A phenylalanine on a loop, flanked by glycine and tryptophan, was the most distinctive residue of this site on a bacterial Cupin 2 domain-containing protein. Prolines and a tyrosine shared that loop, while nearby strands offered further aromatic and charged side chains. Every structure was predicted, and every binding outcome was computed rather than measured.

Target sequence: MRIGHLLEHAGNSEGESFQALVDRPGVRVERIVSSGMCPSPAGFWYEQAEAEWVMVVSGEARLRFQDGERVVHLRPGEWVDIAPGEKHRVDWTLPEGVTVWLAVFYA

Starting design, a 70-residue helical minibinder: GKEEAKEELKYYGKFLYPQYKRKYPNADISLKEFFKLLDEKPEEFGKQVAEVFGKEENKKLFKEVIKNVQ

Here is the predicted structure of the unmutated complex.
């Protein structure tokens, strides 16, 4: 049995950090921390083979989807389920403080 | 210019380094060492770092950023 807290030690780094919580065939669970403003670089788009369900646990973030130029603003407890191959980028994260995300990558 | 190219690399480095550590969790490399290797071995190490992006379009973007700094 392993026990943890997503918000513990979230303020200990600059930029983004990734912590694998579960890594098994067909599923990966990560804690993602964005310290202050962490937009994706200009021209960069995530395009993943896996589906991704991602929730903001604390802070705030805005994701942009290339198809249809859709923007999703996520507050604590809000989530989005990103389809395989669906191009997206981080437009913005809360500048003052940290944004903690819980991401589930699945087949 | 040169100053803009340095700022662009610094910005990309803040993005790239944690992505690299995410993909290669056993790599015991500091941020300073990461940038040093990119500068010294752009073909070898830059190719390895580019694999973090997965898709060719993102790899080209990264390679272009590295080229502009050298």
């Amino acid at each position: 049995m392993r026990i943890g807290h997503l918000l513990e030690h979230a303020g200990n780094s600059e930029g983004e950090s990734f912590q694998a919580l579960v890594d098994r065939p067909g599923v990966r669970v990560e804690r993602i921390v964005s310290s202050g403003m962490c937009p994706s670089p200009a021209g960069f788009w995530y395009e993943q083979a896996e589906a991704e369900w991602v929730m903001v646990v604390s802070g705030e973030a805005r994701l942009r989807f290339q198809d249809g130029e859709r923007v999703v603003h996520l507050r604590p407890g809000e989530w989005v389920d990103i389809a395989p191959g669906e191009k997206h980028r981080v437009d913005w994260t809360l500048p003052e403080g940290v944004t903690v995300w819980l991401a589930v990558f699945y087949a | 210019g040169k100053e803009e190219a340095k700022e662009e690399l610094k910005y990309y480095g803040k993005f790239l380094y944690p992505q690299y550590k995410r993909k290669y969790p056993n790599a015991d490399i500091s941020l300073k060492e990461f940038f040093k290797l990119l500068d010294e071995k752009p073909e070898e190490f830059g190719k390895q770092v580019a694999e973090v992006f997965g898709k060719e379009e993102n790899k080209k973007l990264f390679k272009e950023v590295i080229k502009n700094v050298q």

The binder's first helix met both the target's loop, at Pro39, Pro41, Phe44 and Tyr46, and its strands, at Glu16, Phe18 and Glu30. The third and fourth helices also reached target Phe44. Each candidate was made from, and compared with, the parent sequence, meaning the best design up to that point.

The first candidate carried Arg22→Trp, in the binder's first helix. The arginine had rested against target Phe18 and formed a salt bridge with target Glu30, despite the like charge of target Arg28 nearby. This candidate was far inferior by the score, and no reliable binding arrangement was predicted. Tryptophan offered a broad ring but no charge, so losing the salt bridge was a plausible cause.

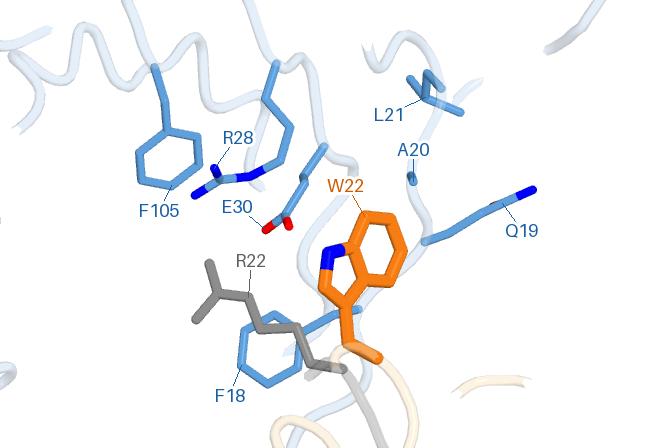
Arg22→Trp overlaid on the parent's pose near target Phe18, Arg28 and Glu30, with the old side chain gray, the new one orange and target residues blue. Dashes in these pictures mark polar contacts in a single prediction; the text follows the consensus of the predictions, so the two can differ.

Arg22→Gln replaced the same link to target Phe18 and Glu30 with a neutral amide. By the score, the result was far inferior, and the binder's placement was uncertain. Glutamine could donate hydrogen bonds, but it probably lacked the reach and charge to stand in for arginine.

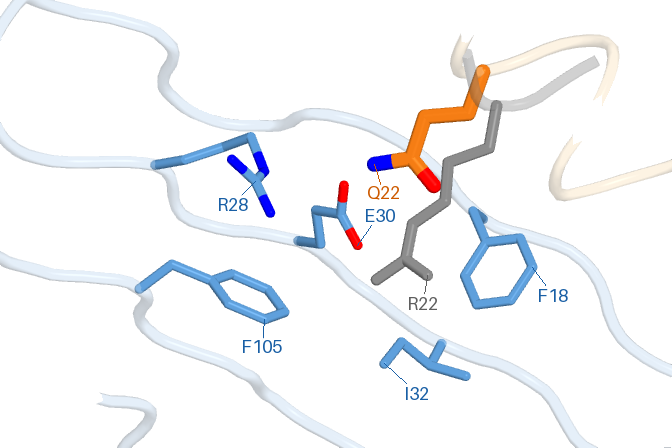
Arg22→Gln overlaid on the parent's pose, with target Phe18, Arg28 and Glu30.

In the fourth helix, Asn58→Asp altered a residue that touched target Phe44 and hydrogen-bonded to the backbone of target Trp45. The score rated it inferior, and the model gave no dependable complex. Aspartate kept the shape but exchanged a hydrogen-bond donor for a negative charge, which may have been unwelcome beside an aromatic ring and backbone oxygens.

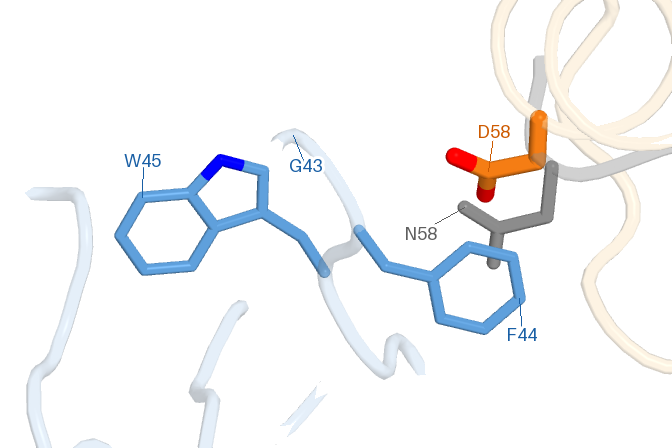
Asn58→Asp beside target Gly43, Phe44 and Trp45.

Arg22→Lys put a different positive side chain at the position facing target Phe18 and Glu30. It proved far inferior by the score, with no trustworthy pose. Charge alone was therefore insufficient. The likely requirement was arginine's flat guanidinium group, which can lie against a ring while offering several hydrogen bonds to a carboxylate.

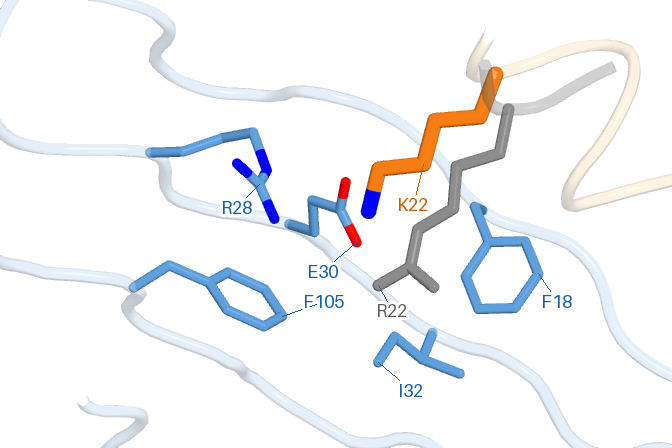
Arg22→Lys overlaid on the parent's pose, with target Phe18, Glu30 and Ile32.

Phe15→Val changed a first-helix residue whose ring lay against target Pro41, Phe44 and Tyr46. The candidate scored as far inferior and could not be placed with confidence. Valine was still hydrophobic, but it presumably could not cover this ring-lined patch as a broad aromatic side chain did.

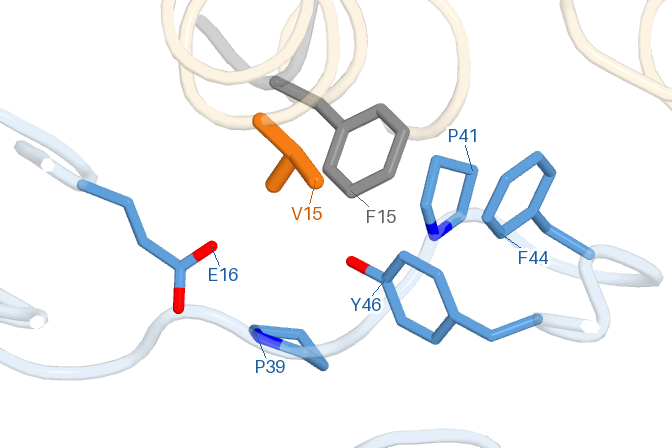
Phe15→Val among target Pro41, Phe44 and Tyr46.

In the third helix, Phe53→Asp replaced a ring that touched target Phe44. A far inferior score followed, and the predicted docking was unreliable. A small, charged side chain may have suited neither that nonpolar neighbor nor the packing of the binder's own helices.

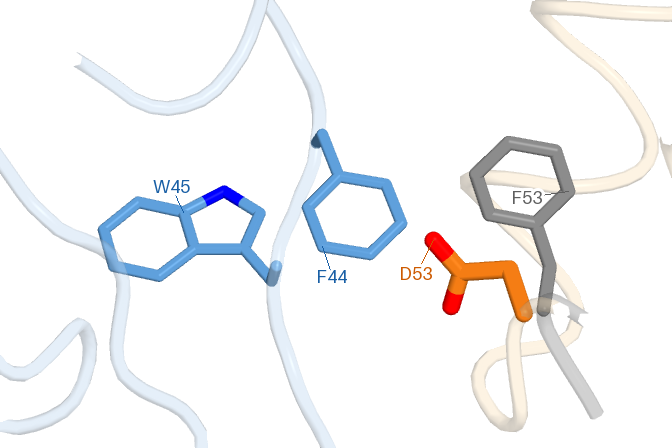
Phe53→Asp overlaid on the parent's pose, near target Phe44 and Trp45.

Tyr11→Met and Leu61→Asn came together. Tyr11, in the first helix, had touched target Pro39 and Pro41 and hydrogen-bonded to the Pro39 backbone, while Leu61, in the fourth, had lain against target Gly43 and Phe44. The pair was superior by the score and became the parent sequence. Met11 made no lasting target contact, Asn61 hydrogen-bonded to the backbone of target Ala42, and binder Phe15 lost touch with target Tyr46. An amide plausibly suited the exposed loop backbone, but this comparison could not credit either mutation alone.

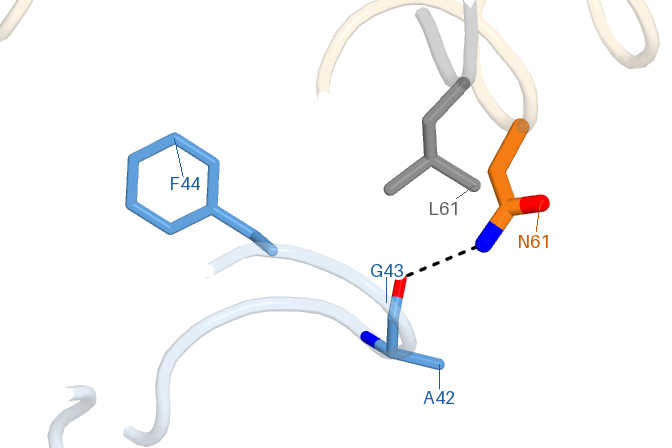
Leu61→Asn beside target Ala42, Gly43 and Phe44.

Another pair, Arg22→Glu and Phe53→Tyr, altered the salt bridge to target Glu30 and a ring contact with target Phe44. Together they were far inferior by the score, leaving no credible pose. A negative charge facing Glu30 was the likelier culprit, given the other results at position 22, although the tyrosine's effect could not be separated.

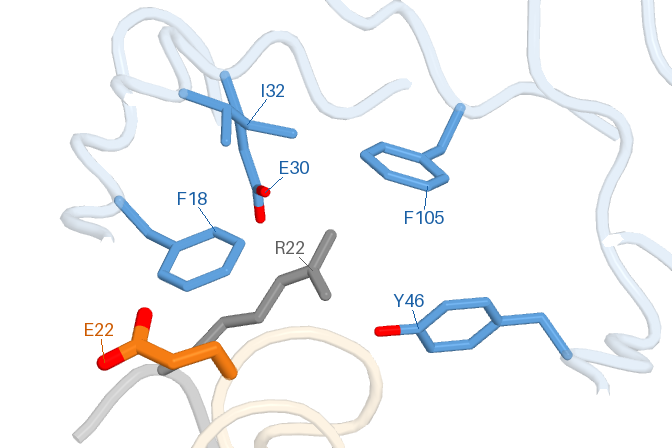
Arg22→Glu with target Phe18, Glu30 and Tyr46.

Tyr12→Phe removed the hydroxyl from a first-helix ring that rested on target Pro41. By the score this was inferior. The new ring still met Pro41, and binder Phe15 regained target Tyr46, so the contacts did not explain the decline.

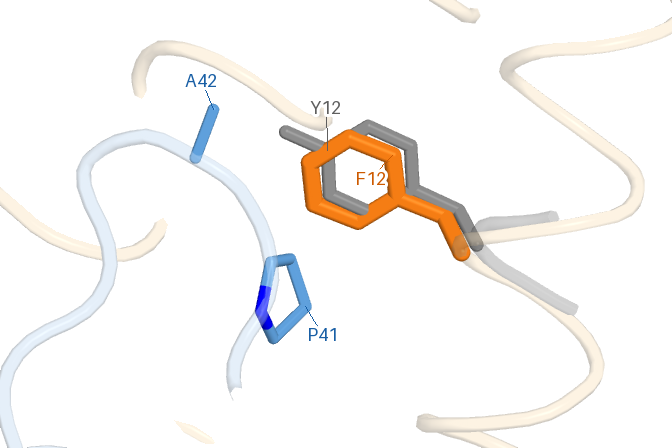
Tyr12→Phe next to target Pro41 and Ala42.

Met11→Tyr returned the starting residue to a position where methionine had no stable hold on the target. It came out inferior by the score. The tyrosine touched target Pro41 and hydrogen-bonded to the backbone of target Pro39. However, binder Asn61 lost its bond to target Ala42, and binder Glu57 moved away from both a salt bridge with target Lys87 and a like charge at target Glu47. The local gain may have come at the fourth helix's expense.

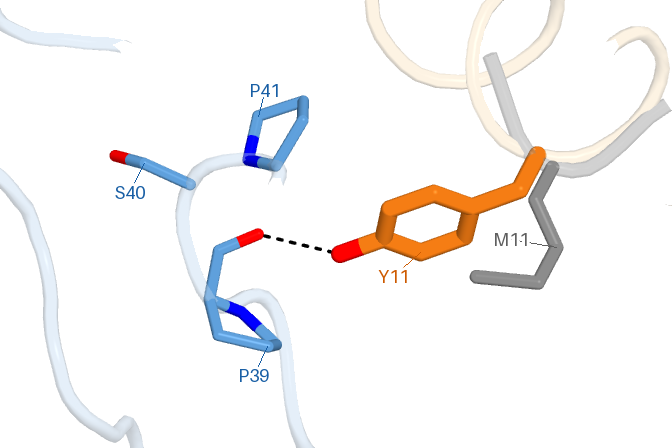
Met11→Tyr alongside target Pro39, Ser40 and Pro41.

Pro18→Arg replaced a first-helix proline that sat against target Glu16 and Phe18. The score placed this candidate as inferior to the parent sequence. Arginine only grazed target Glu14, Gly15, Glu16 and Phe18, and the hydrogen bond from binder Asn61 moved from target Ala42 to Gly43. A long, flexible chain apparently fitted less snugly than the compact proline, even with acidic residues close by.

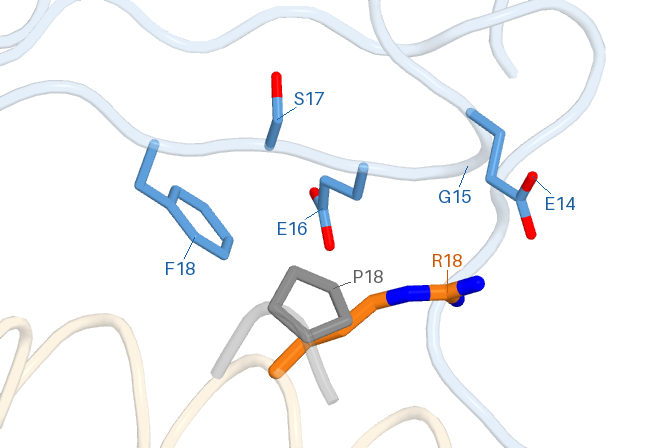
Pro18→Arg near target Glu14, Gly15, Glu16 and Phe18.

Phe15→Met exchanged the ring now touching target Pro41 and Phe44 for a flexible hydrophobic chain. The outcome was far inferior by the score, and no convincing complex emerged. Taken with valine, this suggested that the position needed a flat aromatic face as well as nonpolar character.

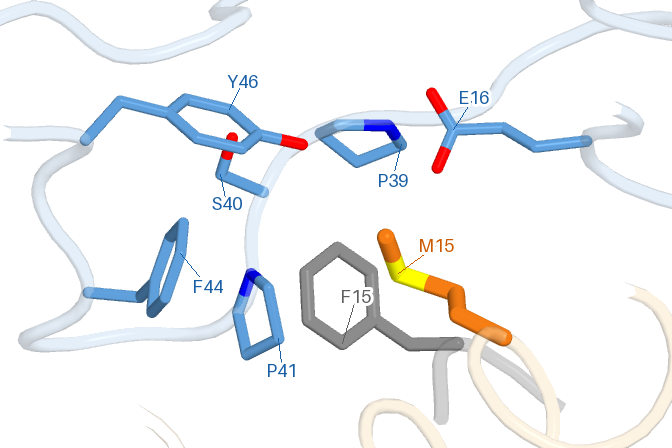
Phe15→Met overlaid on the parent's pose, with target Pro41, Phe44 and Tyr46.

Pro18→Glu put an acid where proline met target Glu16 and Phe18. This candidate was inferior by the score. The glutamate touched Glu16 and hydrogen-bonded to its backbone, but it brought two negative charges together and gave up Phe18. Repulsion may have added to the cost of losing proline's close fit.

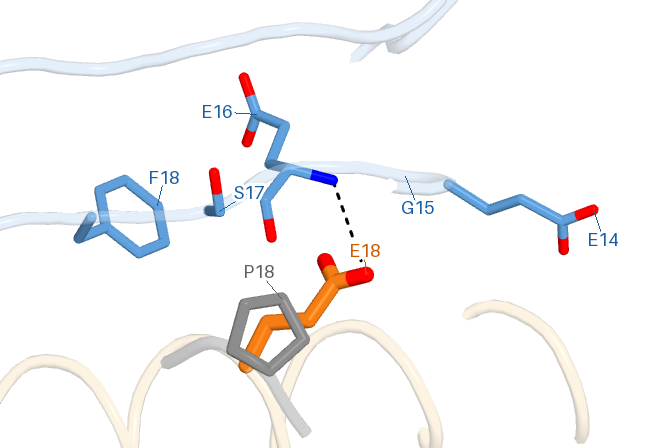
Pro18→Glu near target Glu14, Glu16 and Phe18.

Phe53→Tyr, on its own, added a hydroxyl to the ring that touched target Phe44. The score ranked it superior, and it was carried forward. Tyr53 itself had no persistent target contact. Instead, binder Tyr12 and Gln48 now met target Phe44, binder Phe15 recovered target Tyr46, and binder Lys55 and Glu57 drew away from target Glu47 and Lys87. The benefit seemed indirect: tyrosine, which unlike aspartate kept a ring, may have let the helices settle differently around Phe44.

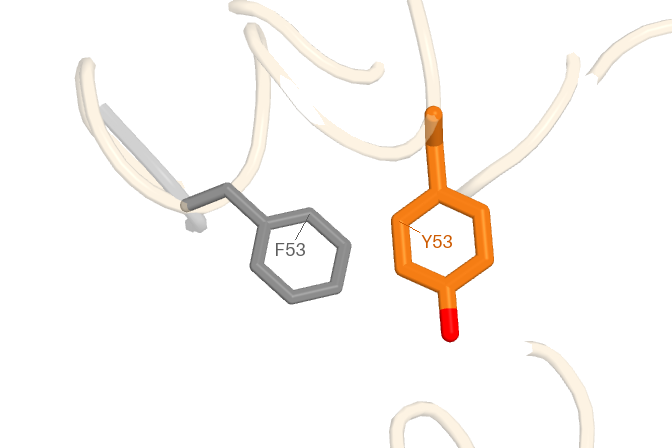
Phe53→Tyr with the old binder overlaid on the new pose, and no target residue close enough to be drawn.

Met11→Tyr was then made in the parent sequence containing Tyr53, where methionine still had no regular target contact. Here it was superior by the score, and it was kept. The tyrosine lay against both target Pro39 and Pro41 and hydrogen-bonded to the Pro39 backbone, with no accompanying losses elsewhere. Aromatic rings stack well on proline, and the rearranged interface apparently accommodated this one. The same mutation had thus gone opposite ways in two backgrounds.

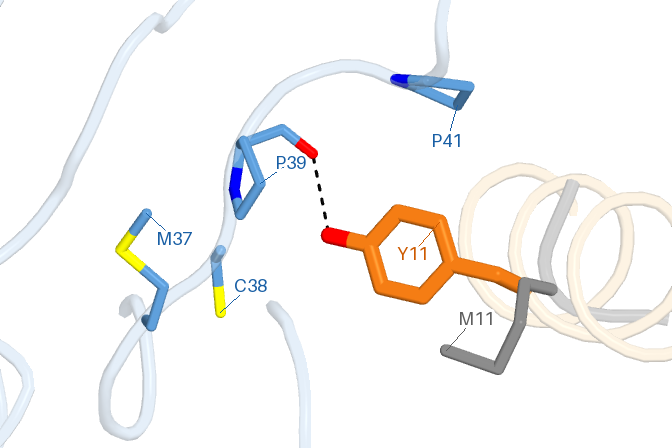
Met11→Tyr beside target Cys38, Pro39 and Pro41.

Tyr12→Phe was revisited with the tyrosine now touching both target Pro41 and Phe44. By the score, the candidate was far inferior. Phenylalanine held Pro41 but missed Phe44. The hydroxyl may have helped position the ring, though this lost contact could not account for the earlier decline with the same mutation.

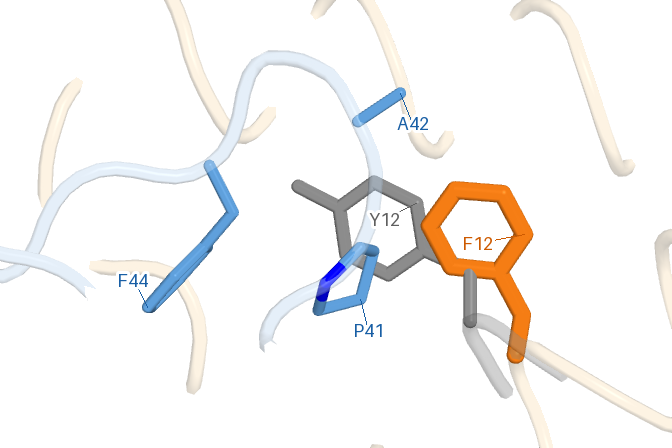
Tyr12→Phe with target Pro41, Ala42 and Phe44.

Pro18→Arg was also repeated, again removing the proline from target Glu16 and Phe18. It registered as far inferior by the score. Arginine hydrogen-bonded to the backbone of target Glu14, and the whole binder shifted. Binder Asn58 touched target Phe44, but binder Gln48 lost both that ring and a hydrogen bond to the backbone of target Trp45. Proline had probably helped hold the binder in register.

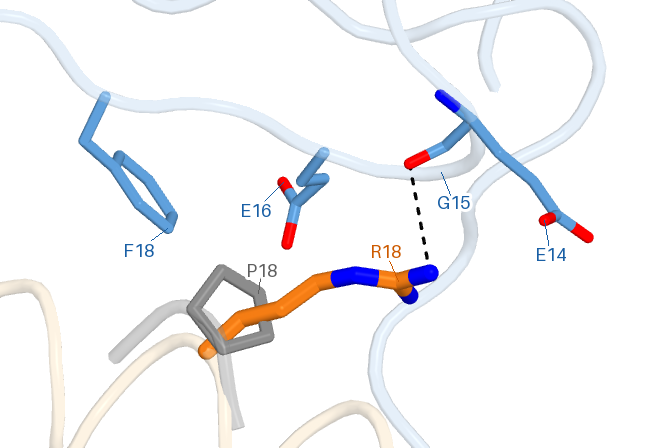
Pro18→Arg near target Glu14, Glu16 and Phe18.

Asn61→Leu restored the starting residue where asparagine no longer made any consistent target contact. The score judged it far inferior. Leucine touched target Gly43 and several other contacts appeared, but binder Tyr12 and Gln48 both left target Phe44, and binder Tyr11 left the ring of target Pro39. This single mutation showed that Asn61 mattered in this background, perhaps because leucine drew the loop into a less favorable fit.

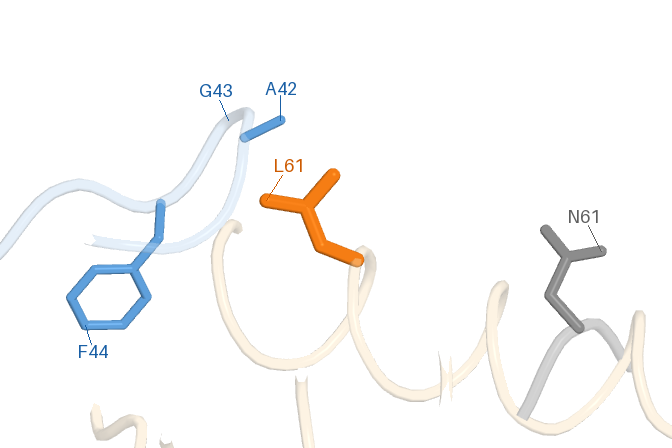
Asn61→Leu with the old binder overlaid on the new pose, beside target Ala42, Gly43 and Phe44.

Gln19→His was combined with Asn61→Leu. Gln19, in the first helix, had touched target Phe18 and hydrogen-bonded to target Tyr46, while Asn61 had stood clear of the target. This combination was far inferior by the score. Histidine kept both interactions and also packed against Tyr46, and leucine met target Gly43 and Phe44. Yet binder Tyr12 and Gln48 again lost Phe44, and binder Phe15 lost Tyr46. Leucine alone had already caused a large decline, so histidine's own effect remained unclear.

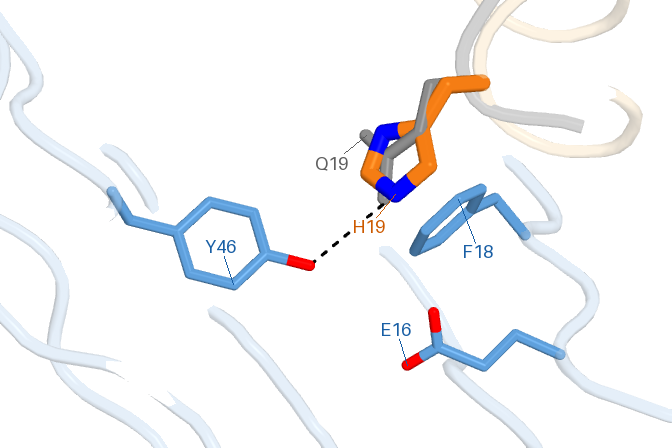
Gln19→His among target Glu16, Phe18 and Tyr46.

The best design overall differed from the start only by Phe53→Tyr and Leu61→Asn, since position 11 had returned to tyrosine. It was far superior to the starting design by the score, and its interface was predicted with confidence.

Final sequence: GKEEAKEELKYYGKFLYPQYKRKYPNADISLKEFFKLLDEKPEEFGKQVAEVYGKEENKKNFKEVIKNVQ

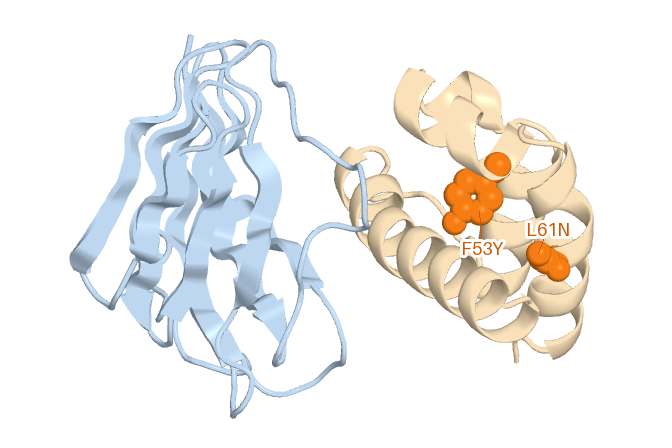
The final complex, with the target pale blue, the binder pale orange and the side chains that differ from the start as orange spheres.

Against this target, the predictions favored aromatic side chains along the loop: binder Tyr11 on target Pro39 and Pro41, binder Tyr12 on Pro41 and Phe44, and binder Phe15 across Pro41, Phe44 and Tyr46. Toward the strands, they favored a compact proline at binder position 18 and, specifically, arginine at position 22, reaching target Phe18 and Glu30. Two binder glutamines completed the modelled interface, though neither was varied alone: Gln19 at target Phe18 and Tyr46, and Gln48 at target Phe44 and the Trp45 backbone. Tyrosine at binder position 53 and asparagine at 61 were preferred without lasting target contacts of their own, probably for their influence on the fit around target Phe44.

On the binder, the predictions disfavored replacing Arg22 even with lysine, removing the ring at 15 or the hydroxyl at 12, placing long charged chains at 18, introducing aspartate at 53 or 58, and restoring leucine at 61. They favored a new contact only when the rest of the interface could accommodate it.